# An antibody Fv against a PilZ domain

The target was a PilZ domain-containing protein from Alphaproteobacteria.

Target sequence: MDERRTAIRMKVLKTGRIAVSEKAPKIECAVRNLSGSGACLQVHSGTFGIPREFELLLDGGLRHPCKVVWRTESRLGVSFA

Starting Fv, numbered sequentially along each chain: VH: QVQLVQSGAEVKKPGSSVKVSCKASGGSIKNLNVSWVRQAPGQGLEWMGWINNKYRTENYAQKFQGRVIITADESSNTAYMELNSLKSEDTAVYYCAKILTSSYDSDDDDFYLFLYIWGQGTMVTVSS VL: DIVLTQTPLSLPVSLGDQASISCRSSQSLLQGDGETYLHWYLQKPGQSPKLLIYKVSNRASGVPDRFSGSGSGTDFTLKISRVEAEDLGVYFCSQADLDLKMTFGAGTKLELK

This is the structural model for those sequences.
């Protein structure tokens, strides 16, 4: 019996979508460090071109108005209004 | 070794439009993150704007909002800047410049936001 | 829009002099990641601008160590410890903000006395 194969490692990885406007395509992201005041968003397609303000869409119909407080090539630090 | 090569000088009348091209050469650019900057004779640099076709976002300096249209064709590695309703004060050298957003080191998530590679400039003269 | 104010606008020097150029912003440039996206460019006569210093104090590739940048918040300085002939031209500070908008200072012309 291979006990290494009986342990399933589950990453709690929340997916989200960045909505810049109603007509633009949503931008996929991974939501990390989600709190009541903000989040860190991992955007594999790159952060250049994402505006300072947008909505973060989460499962269950949750919407967070976001304001960017910092960015890297692939990450956004946001605060919730 | 990538270079940005711009279209040639233009002489325009007031009220007309100009469209300047900016082609990447000497290599392949898969995403063209190009900003446009102008410089009137003897004056400083003035940022005009950029677009991002991937996210359908754009950003123009307020001074040019409504008169400037920036486009990019990723298949030809060419960016374009069109300035409409030209006035004599639009006489300037127009530059395209590639925005560097990250290093090419895959282990480094740093962010930069500076103008890395500049085109040679395109003189646009607006006179009656 | 963020306004960058450079002083002086003209800086006459002799070769070998020290030179100091100031850039002041209308608001703090410190972002939430602890970084400051303030850059310096040099435009030599008849040429396009070239990056000199990025993020306050980092020299671009090939830039000699006689160039140094410093500052924080709203006040930034470019220094040249010993001016050489190839240093003559116009120096611009520049910033990029969280809206990905860019602005430039008016420039400082470094020229021979």
């Amino acid at each position: 019996m291979d006990e290494r194969r009986t342990a399933i490692r589950m990453k709690v990885l929340k997916t989200g979508r960045i909505a810049v406007s109603e007509k633009a395509p949503k931008i996929e992201c991974a939501v990390r460090n989600l709190s009541g005041s903000g989040a860190c968003l991992q955007v594999h397609s790159g952060t250049f071109g994402i505006p300072r303000e947008f909505e973060l869409l989460l499962d269950g119909g949750l919407r967070h108005p976001c304001k960017v407080v910092w960015r890297t090539e692939s990450r956004l630090g946001v605060s919730f209004a | 070794q990538v270079q940005l090569v711009q279209s040639g000088a233009e002489v325009k009348k007031p009220g007309s439009s100009v469209k300047v091209s900016c082609k990447a050469s000497g290599g392949s650019i898969k995403n063209l993150n190009v900003s446009w900057v102008r410089q009137a004779p003897g004056q400083g640099l003035e940022w005009m704007g950029w677009i991002n076709n991937k996210y359908r976002t754009e950003n123009y300096a307020q001074k040019f909002q409504g008169r400037v249209i920036i486009t990019a064709d990723e298949s030809s590695n060419t960016a374009y800047m069109e300035l409409n309703s030209l006035k004599s004060e639009d006489t300037a050298v127009y530059y395209c410049a590639k925005i560097l957003t990250s290093s090419y080191d895959s282990d480094d998530d740093d962010f930069y936001l500076f103008l890395y590679i500049w085109g040679q400039g395109t003189m646009v003269t607006v006179s009656s | 829009d963020i306004v960058l104010t450079q002083t002086p606008l003209s800086l006459p020097v002799s070769l070998g002099d020290q030179a100091s150029i100031s850039c002041r912003s209308s608001q703090s440039l410190l972002q939430g990641d602890g970084e400051t996206y303030l850059h310096w460019y040099l435009q030599k006569p008849g040429q396009s601008p070239k990056l000199l210093i990025y993020k306050v104090s980092n020299r671009a590739s090939g830039v000699p160590d006689r160039f140094s940048g410093s500052g924080s918040g709203t006040d930034f300085t470019l220094k040249i410890s010993r001016v050489e002939a190839e240093d003559l031209g116009v120096y611009f500070c520049s910033q990029a903000d969280l809206d990905l908008k860019m602005t430039f200072g008016a420039g400082t012309k470094l020229e021979l006395k």

All structures and binding effects here were computed rather than measured, and may be mistaken.

## Step 1

Lysine went in place of heavy Arg56, phenylalanine in place of heavy Leu113, leucine in place of light Gly32 and methionine in place of light Leu98. (Antibody residues are marked heavy or light; unmarked ones are the target's.) Heavy Arg56 had touched Pro25, and heavy Leu113 Phe48. Light Gly32 had made a backbone hydrogen bond with Val69, while light Leu98 lay against Arg52 and Val68 through Trp70, its backbone bonded to Arg71.

Predicted affinity decreased sharply, leaving the starting design as the incumbent. No reliable binding arrangement emerged, and no single swap could be blamed.

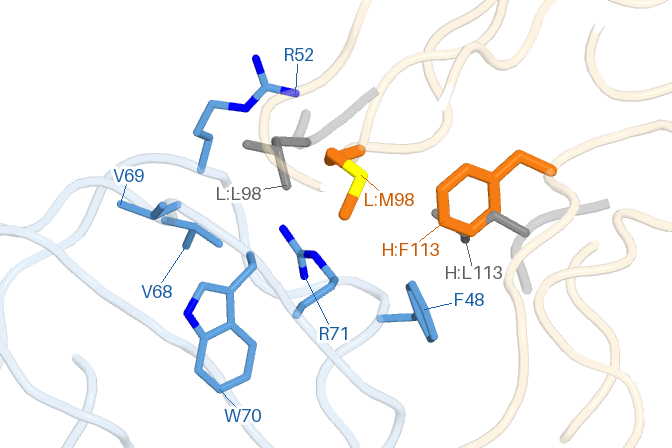
Methionine at light 98 and phenylalanine at heavy 113 with Phe48, Arg52 and Val68 through Arg71, old side chains in gray, new ones in orange and target residues in blue. The close-ups each come from a single predicted structure, whose polar contacts are dashed; the text follows the consensus of the predictions, so the two can differ.

## Step 2

Phenylalanine was tried alone in place of heavy Leu113, the neighbor of Phe48 in CDR-H3.

Predicted affinity held about steady, and the incumbent stayed. The new ring still met Phe48, as heavy Asn52 and heavy Phe111 now did too. Either hydrophobic side chain apparently served, so this swap alone was unlikely to explain step 1.

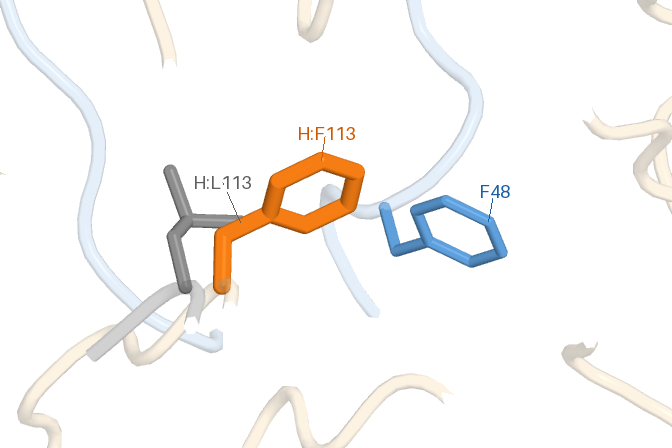
Phenylalanine in place of heavy Leu113, with Phe48.

## Step 3

This step put methionine in place of both heavy Tyr55 and light Leu98, glycine in place of heavy Leu113 and glutamate in place of light Leu100. The tyrosine had lain against Ile27 and the Ser45–Ile50 loop, hydrogen-bonding to Ser45 and Gly46. Light Leu100 had touched Phe48, Gly49 and Arg71; the other leucines sat as in step 1.

A large decrease in predicted affinity ruled the set out. The complex could not be modelled with confidence, perhaps because so much nonpolar contact was disturbed at once.

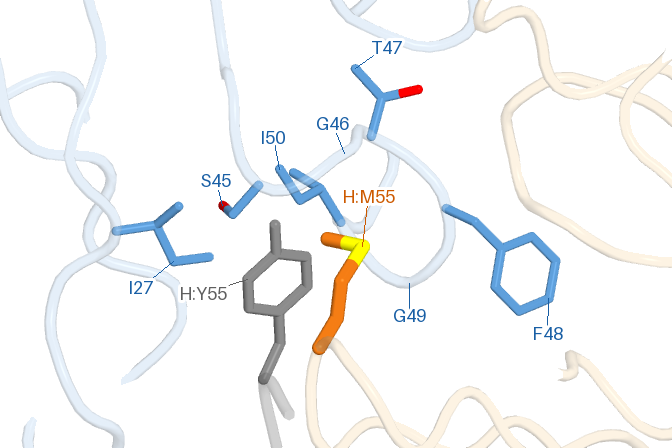
Methionine in place of heavy Tyr55, overlaid on the earlier pose, with Ile27 and Ser45 through Ile50.

## Step 4

Valine went in place of light Leu100, the CDR-L3 residue spanning Phe48, Gly49 and Arg71.

Predicted affinity decreased, and the leucine was retained. Valine reached only Phe48, and heavy Leu113 lost touch with that ring. Being a carbon shorter, valine probably could not bridge the two target segments.

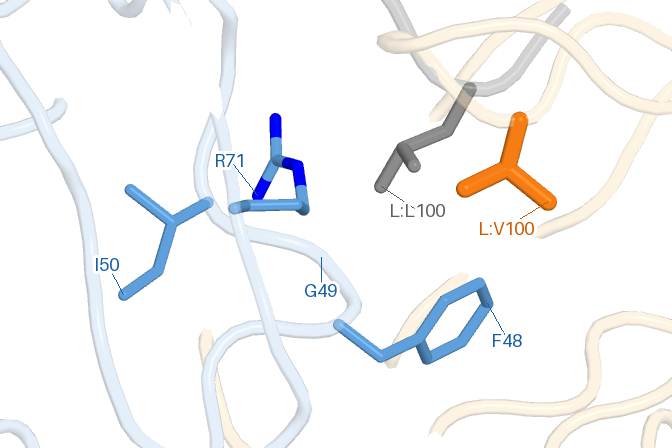
Valine in place of light Leu100, with Phe48, Gly49, Ile50 and Arg71.

## Step 5

Serine was put in place of heavy Asp109, which had hydrogen-bonded along Thr72, Glu73 and Ser74 and formed a salt bridge with Arg75.

The swap left predicted affinity essentially unchanged and was not adopted. Serine made no lasting contact, but heavy Asp108 took over the salt bridge. This acidic stretch of CDR-H3 seemed able to compensate for the loss.

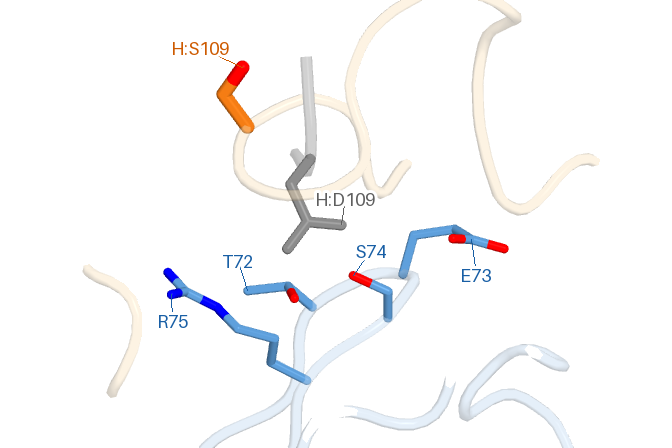
Serine in place of heavy Asp109, with Thr72 through Arg75.

## Step 6

Isoleucine went in place of heavy Tyr55, the CDR-H2 residue that combined packing around Ile27 and Ile50 with hydrogen bonds to Ser45 and Gly46.

Predicted affinity decreased steeply, so the tyrosine stayed. Isoleucine still touched Ile27, Gly49 and Ile50, but the hydrogen bonds vanished, as did that from heavy Lys54 to the Ser45 backbone. Hydrophobicity alone seemed insufficient where tyrosine had offered a long, flat ring with a polar tip.

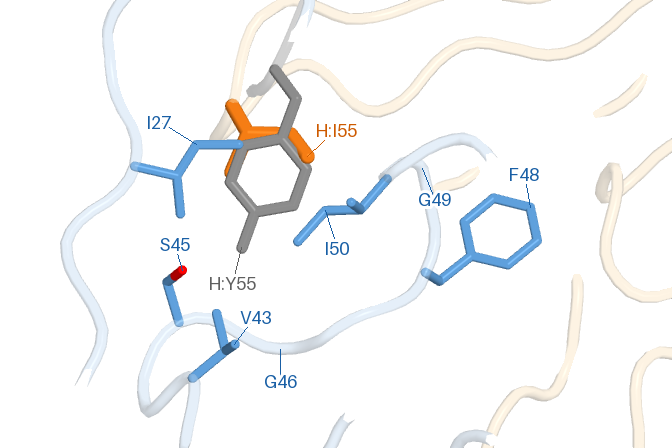
Isoleucine in place of heavy Tyr55, with Ile27, Ser45, Gly46, Gly49 and Ile50.

## Step 7

Glutamine went in place of heavy Asn52, asparagine in place of heavy Asp109, and tryptophan in place of both heavy Thr101 and light Asp99. Heavy Asn52 had touched Gly49 and bonded to the Phe48 backbone, and heavy Thr101 had touched Phe48 and bonded to Glu73. Heavy Asp109 and light Asp99 had paired with Arg75 and Arg52, respectively.

The set was dropped after a large decrease in predicted affinity. Without a dependable model of the complex, crowding by the tryptophans and loss of charge pairing remained only possibilities.

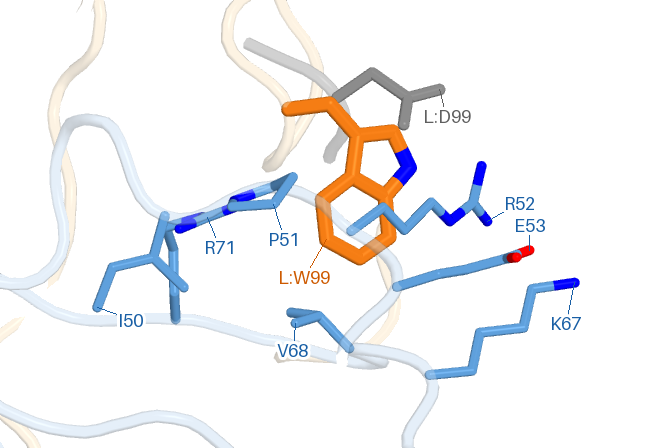
Tryptophan in place of light Asp99, overlaid on the earlier pose, with Ile50 through Glu53, Lys67, Val68 and Arg71.

## Step 8

Glutamine was tried in place of light Tyr37, a CDR-L1 residue that only grazed Arg71.

Predicted affinity increased, and the variant became the incumbent. The glutamine had no persistent contact of its own, but light Gln31 now rested on Trp70, and heavy Asn52 and heavy Phe111 on Phe48. Removing the ring may have let nearby loops settle. The heavy-chain contacts had also appeared in step 2 without benefit, so they were an incomplete explanation.

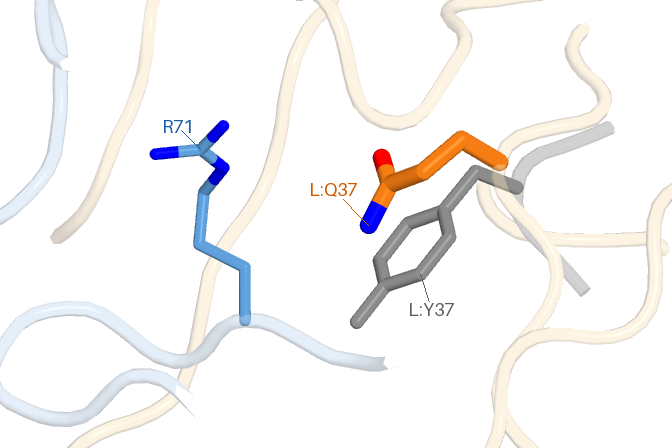
Glutamine in place of light Tyr37, with Arg71.

## Step 9

Leucine went in place of heavy Asn52, which lay against Phe48 and Gly49 and hydrogen-bonded to the Phe48 backbone.

The result was a sharp decrease in predicted affinity, and the incumbent stood. Leucine touched Phe48, but the antibody shifted: heavy Asn33 left Phe48, heavy Trp50 left Gly49, and heavy Lys54 and heavy Tyr55 engaged Glu73. A compact polar residue probably fitted better against this loop's backbone.

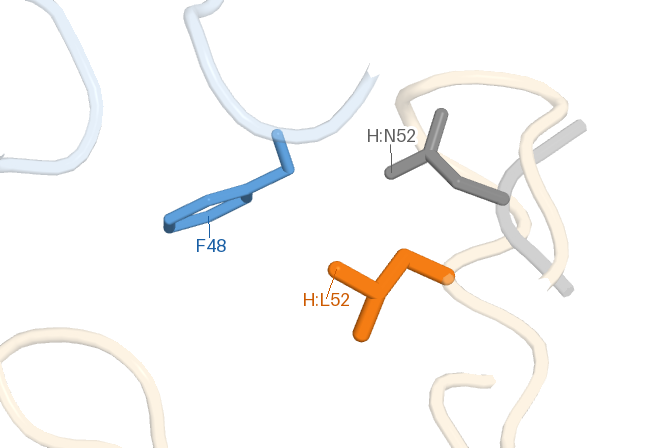
Leucine in place of heavy Asn52, with Phe48 and the old binder overlaid on the new pose.

## Step 10

This step put aspartate in place of both heavy Tyr104 and light Glu35, leucine in place of heavy Phe111 and asparagine in place of light Asp33. Heavy Phe111 had covered Phe48 and Arg71 through Glu73, and light Asp33 had touched Trp70. The other two had no stable contact.

Predicted affinity increased, and all four swaps entered the incumbent. Heavy Leu111 kept Arg71 through Glu73 but gave up Phe48, light Asn33 stayed on Trp70, light Asp35 brushed Arg71 and heavy Asp104 remained uninvolved. These modest differences did not explain the gain or single out its source.

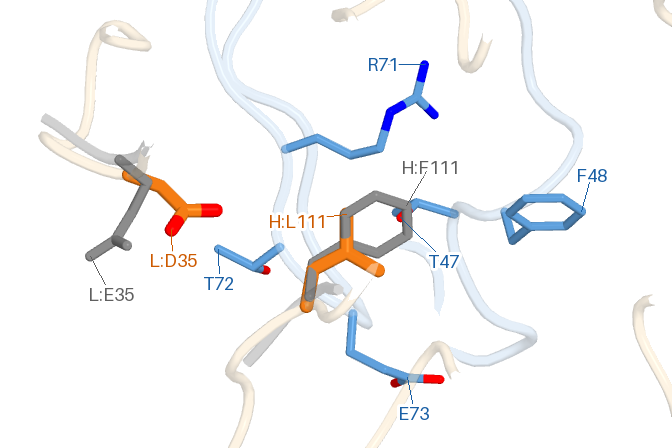
Leucine at heavy 111 and aspartate at light 35, with Thr47, Phe48 and Arg71 through Glu73.

## Step 11

Isoleucine went in place of both heavy Thr57 and light Leu100, valine in place of heavy Leu111 and asparagine in place of heavy Leu113. The threonine had touched Gly49 and bonded to its backbone, while the leucines together covered Phe48, Gly49 and Arg71 through Glu73.

Predicted affinity decreased greatly, and none was kept. Heavy Ile57 hardly reached Gly49, light Ile100 lost it, heavy Val111 retained only Thr72 and heavy Asn113 disengaged. Salt bridges from light Asp97 and light Asp99 to Arg52 apparently could not offset the poorer fit.

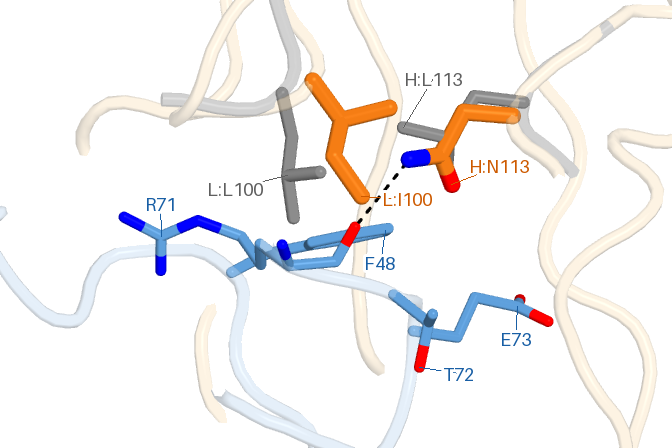
Isoleucine at light 100 and asparagine at heavy 113, with Phe48 and Arg71 through Glu73, the old binder overlaid on the new pose.

## Step 12

Lysine was put in place of heavy Ile99, another CDR-H3 residue bordering Phe48.

With predicted affinity sharply decreased, the swap was discarded. Lysine formed a salt bridge with Glu73, but the antibody moved, pulling heavy Asn33 off Phe48 and heavy Trp50 and heavy Asn52 off Gly49. A charge seemed ill suited to the nonpolar surroundings of Phe48.

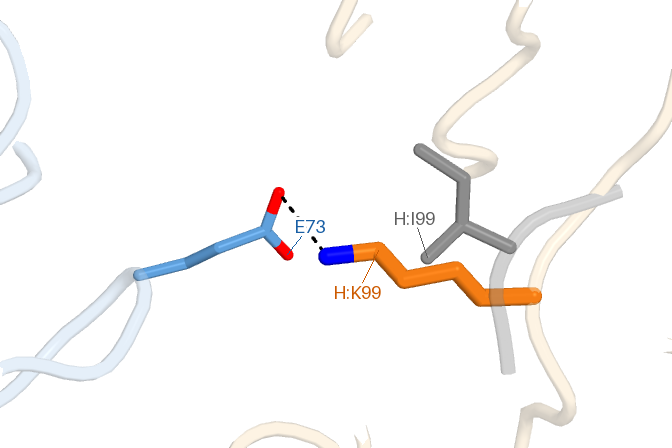
Lysine in place of heavy Ile99, with Glu73 and the old binder overlaid on the new pose.

## Step 13

Isoleucine went in place of heavy Arg56, asparagine in place of heavy Leu113, and arginine in place of both light Gln31 and light Leu100. Heavy Arg56 had touched Pro25, and both leucines Phe48. Light Gln31 had rested on Trp70 and bonded to the Arg71 backbone.

Again predicted affinity decreased by a wide margin, and the incumbent remained. The antibody docked differently, with light Arg31 on the target's Asn33, light Arg100 on Trp70 and neither new heavy residue engaged. Positive charge near Arg71 and reduced hydrophobic cover for Phe48 may both have contributed.

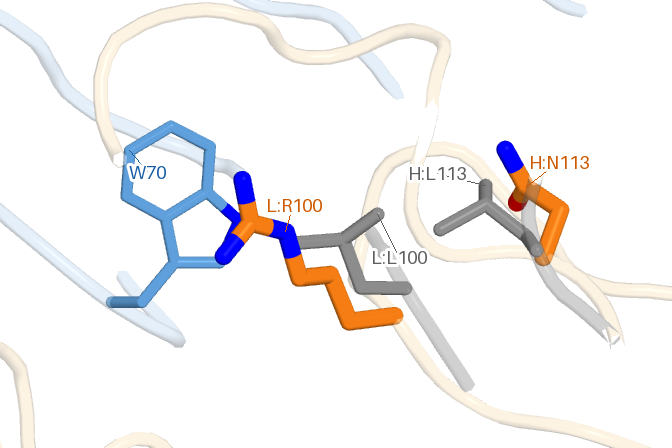
Arginine at light 100 and asparagine at heavy 113, with Trp70 and the old binder overlaid on the new pose.

## Step 14

Leucine in place of heavy Asn52 was tried on the current incumbent, where the asparagine simply lay against Gly49.

Predicted affinity decreased sharply, as before, and the asparagine stayed. Leucine touched Phe48, heavy Trp50 lost both Phe48 and Gly49, and heavy Lys54 and heavy Tyr55 again turned to Glu73. Since this asparagine had shown no hydrogen bond to the target, size and shape probably mattered too.

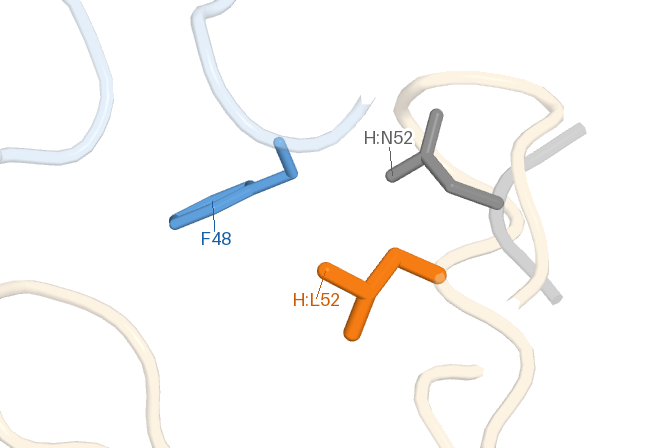
Leucine at heavy 52, with Phe48 and the old binder overlaid on the new pose.

## Step 15

Proline went in place of heavy Lys54, tyrosine in place of both heavy Arg56 and heavy Ser102, and serine in place of light Gly32. Heavy Lys54 and light Gly32 had bonded to the backbones of Ser45 and Val69, respectively. Heavy Arg56 had touched Pro25, and heavy Ser102 Glu73.

The combination brought a large decrease in predicted affinity and was set aside. Heavy Tyr102 still met Glu73 and light Ser32 bonded to the Val69 backbone, but heavy Pro54 and heavy Tyr56 held no contact, and light Gln31 left Trp70. Proline may have distorted CDR-H2, though its effect was not isolated.

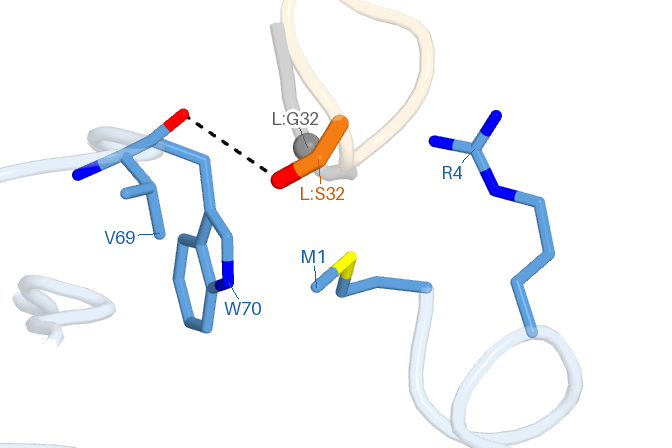
Serine in place of light Gly32, with Met1, Arg4, Val69 and Trp70.

## What the target wanted

The best design came from step 10, and its predicted affinity was greatly increased over the start. It carried light Gln37 from step 8, along with heavy Asp104, heavy Leu111, light Asn33 and light Asp35.

Final Fv: VH: QVQLVQSGAEVKKPGSSVKVSCKASGGSIKNLNVSWVRQAPGQGLEWMGWINNKYRTENYAQKFQGRVIITADESSNTAYMELNSLKSEDTAVYYCAKILTSSDDSDDDDLYLFLYIWGQGTMVTVSS VL: DIVLTQTPLSLPVSLGDQASISCRSSQSLLQGNGDTQLHWYLQKPGQSPKLLIYKVSNRASGVPDRFSGSGSGTDFTLKISRVEAEDLGVYFCSQADLDLKMTFGAGTKLELK

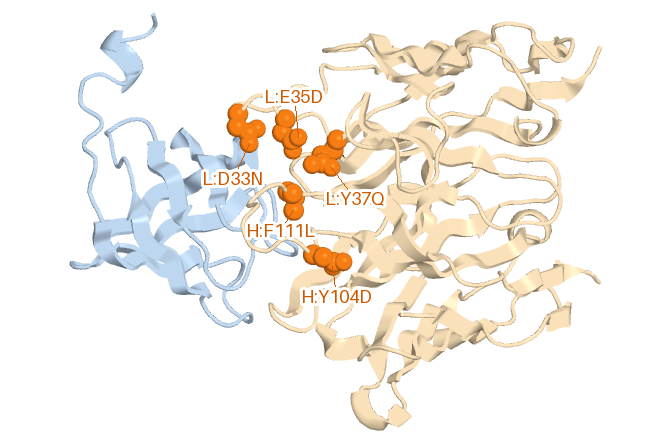
The final complex, with the target in pale blue, the binder in pale orange and the changed side chains as orange spheres.

The predictions favored a close grip on the Ser45–Ile50 loop. Phe48 was surrounded by uncharged, largely hydrophobic residues: heavy Asn33, Trp50, Ile99, Thr101 and Leu113, and light Leu100. Heavy 113 also tolerated phenylalanine, whereas light 100 preferred leucine's reach to valine's. Along the loop's backbone, the models favored a hydrogen-bonding aromatic at heavy 55 and a compact polar residue at heavy 52, supported by heavy Lys54 and heavy Thr57.

The other main patch ran from Val68 to Ser74. It was held by hydrophobic contacts from light Leu98 and heavy Leu111 and hydrogen bonds involving light Gln31 and light Gly32, though none of these was tested alone. Heavy Asp109 proved replaceable by serine, and glutamine was preferred to tyrosine at light 37, on the rim.

The predictions argued against placing a charge beside Phe48, putting aliphatic residues at heavy 52 or 55, and trading established packing for new salt bridges. Both computed gains came from steps that changed the margins and left the central grip intact.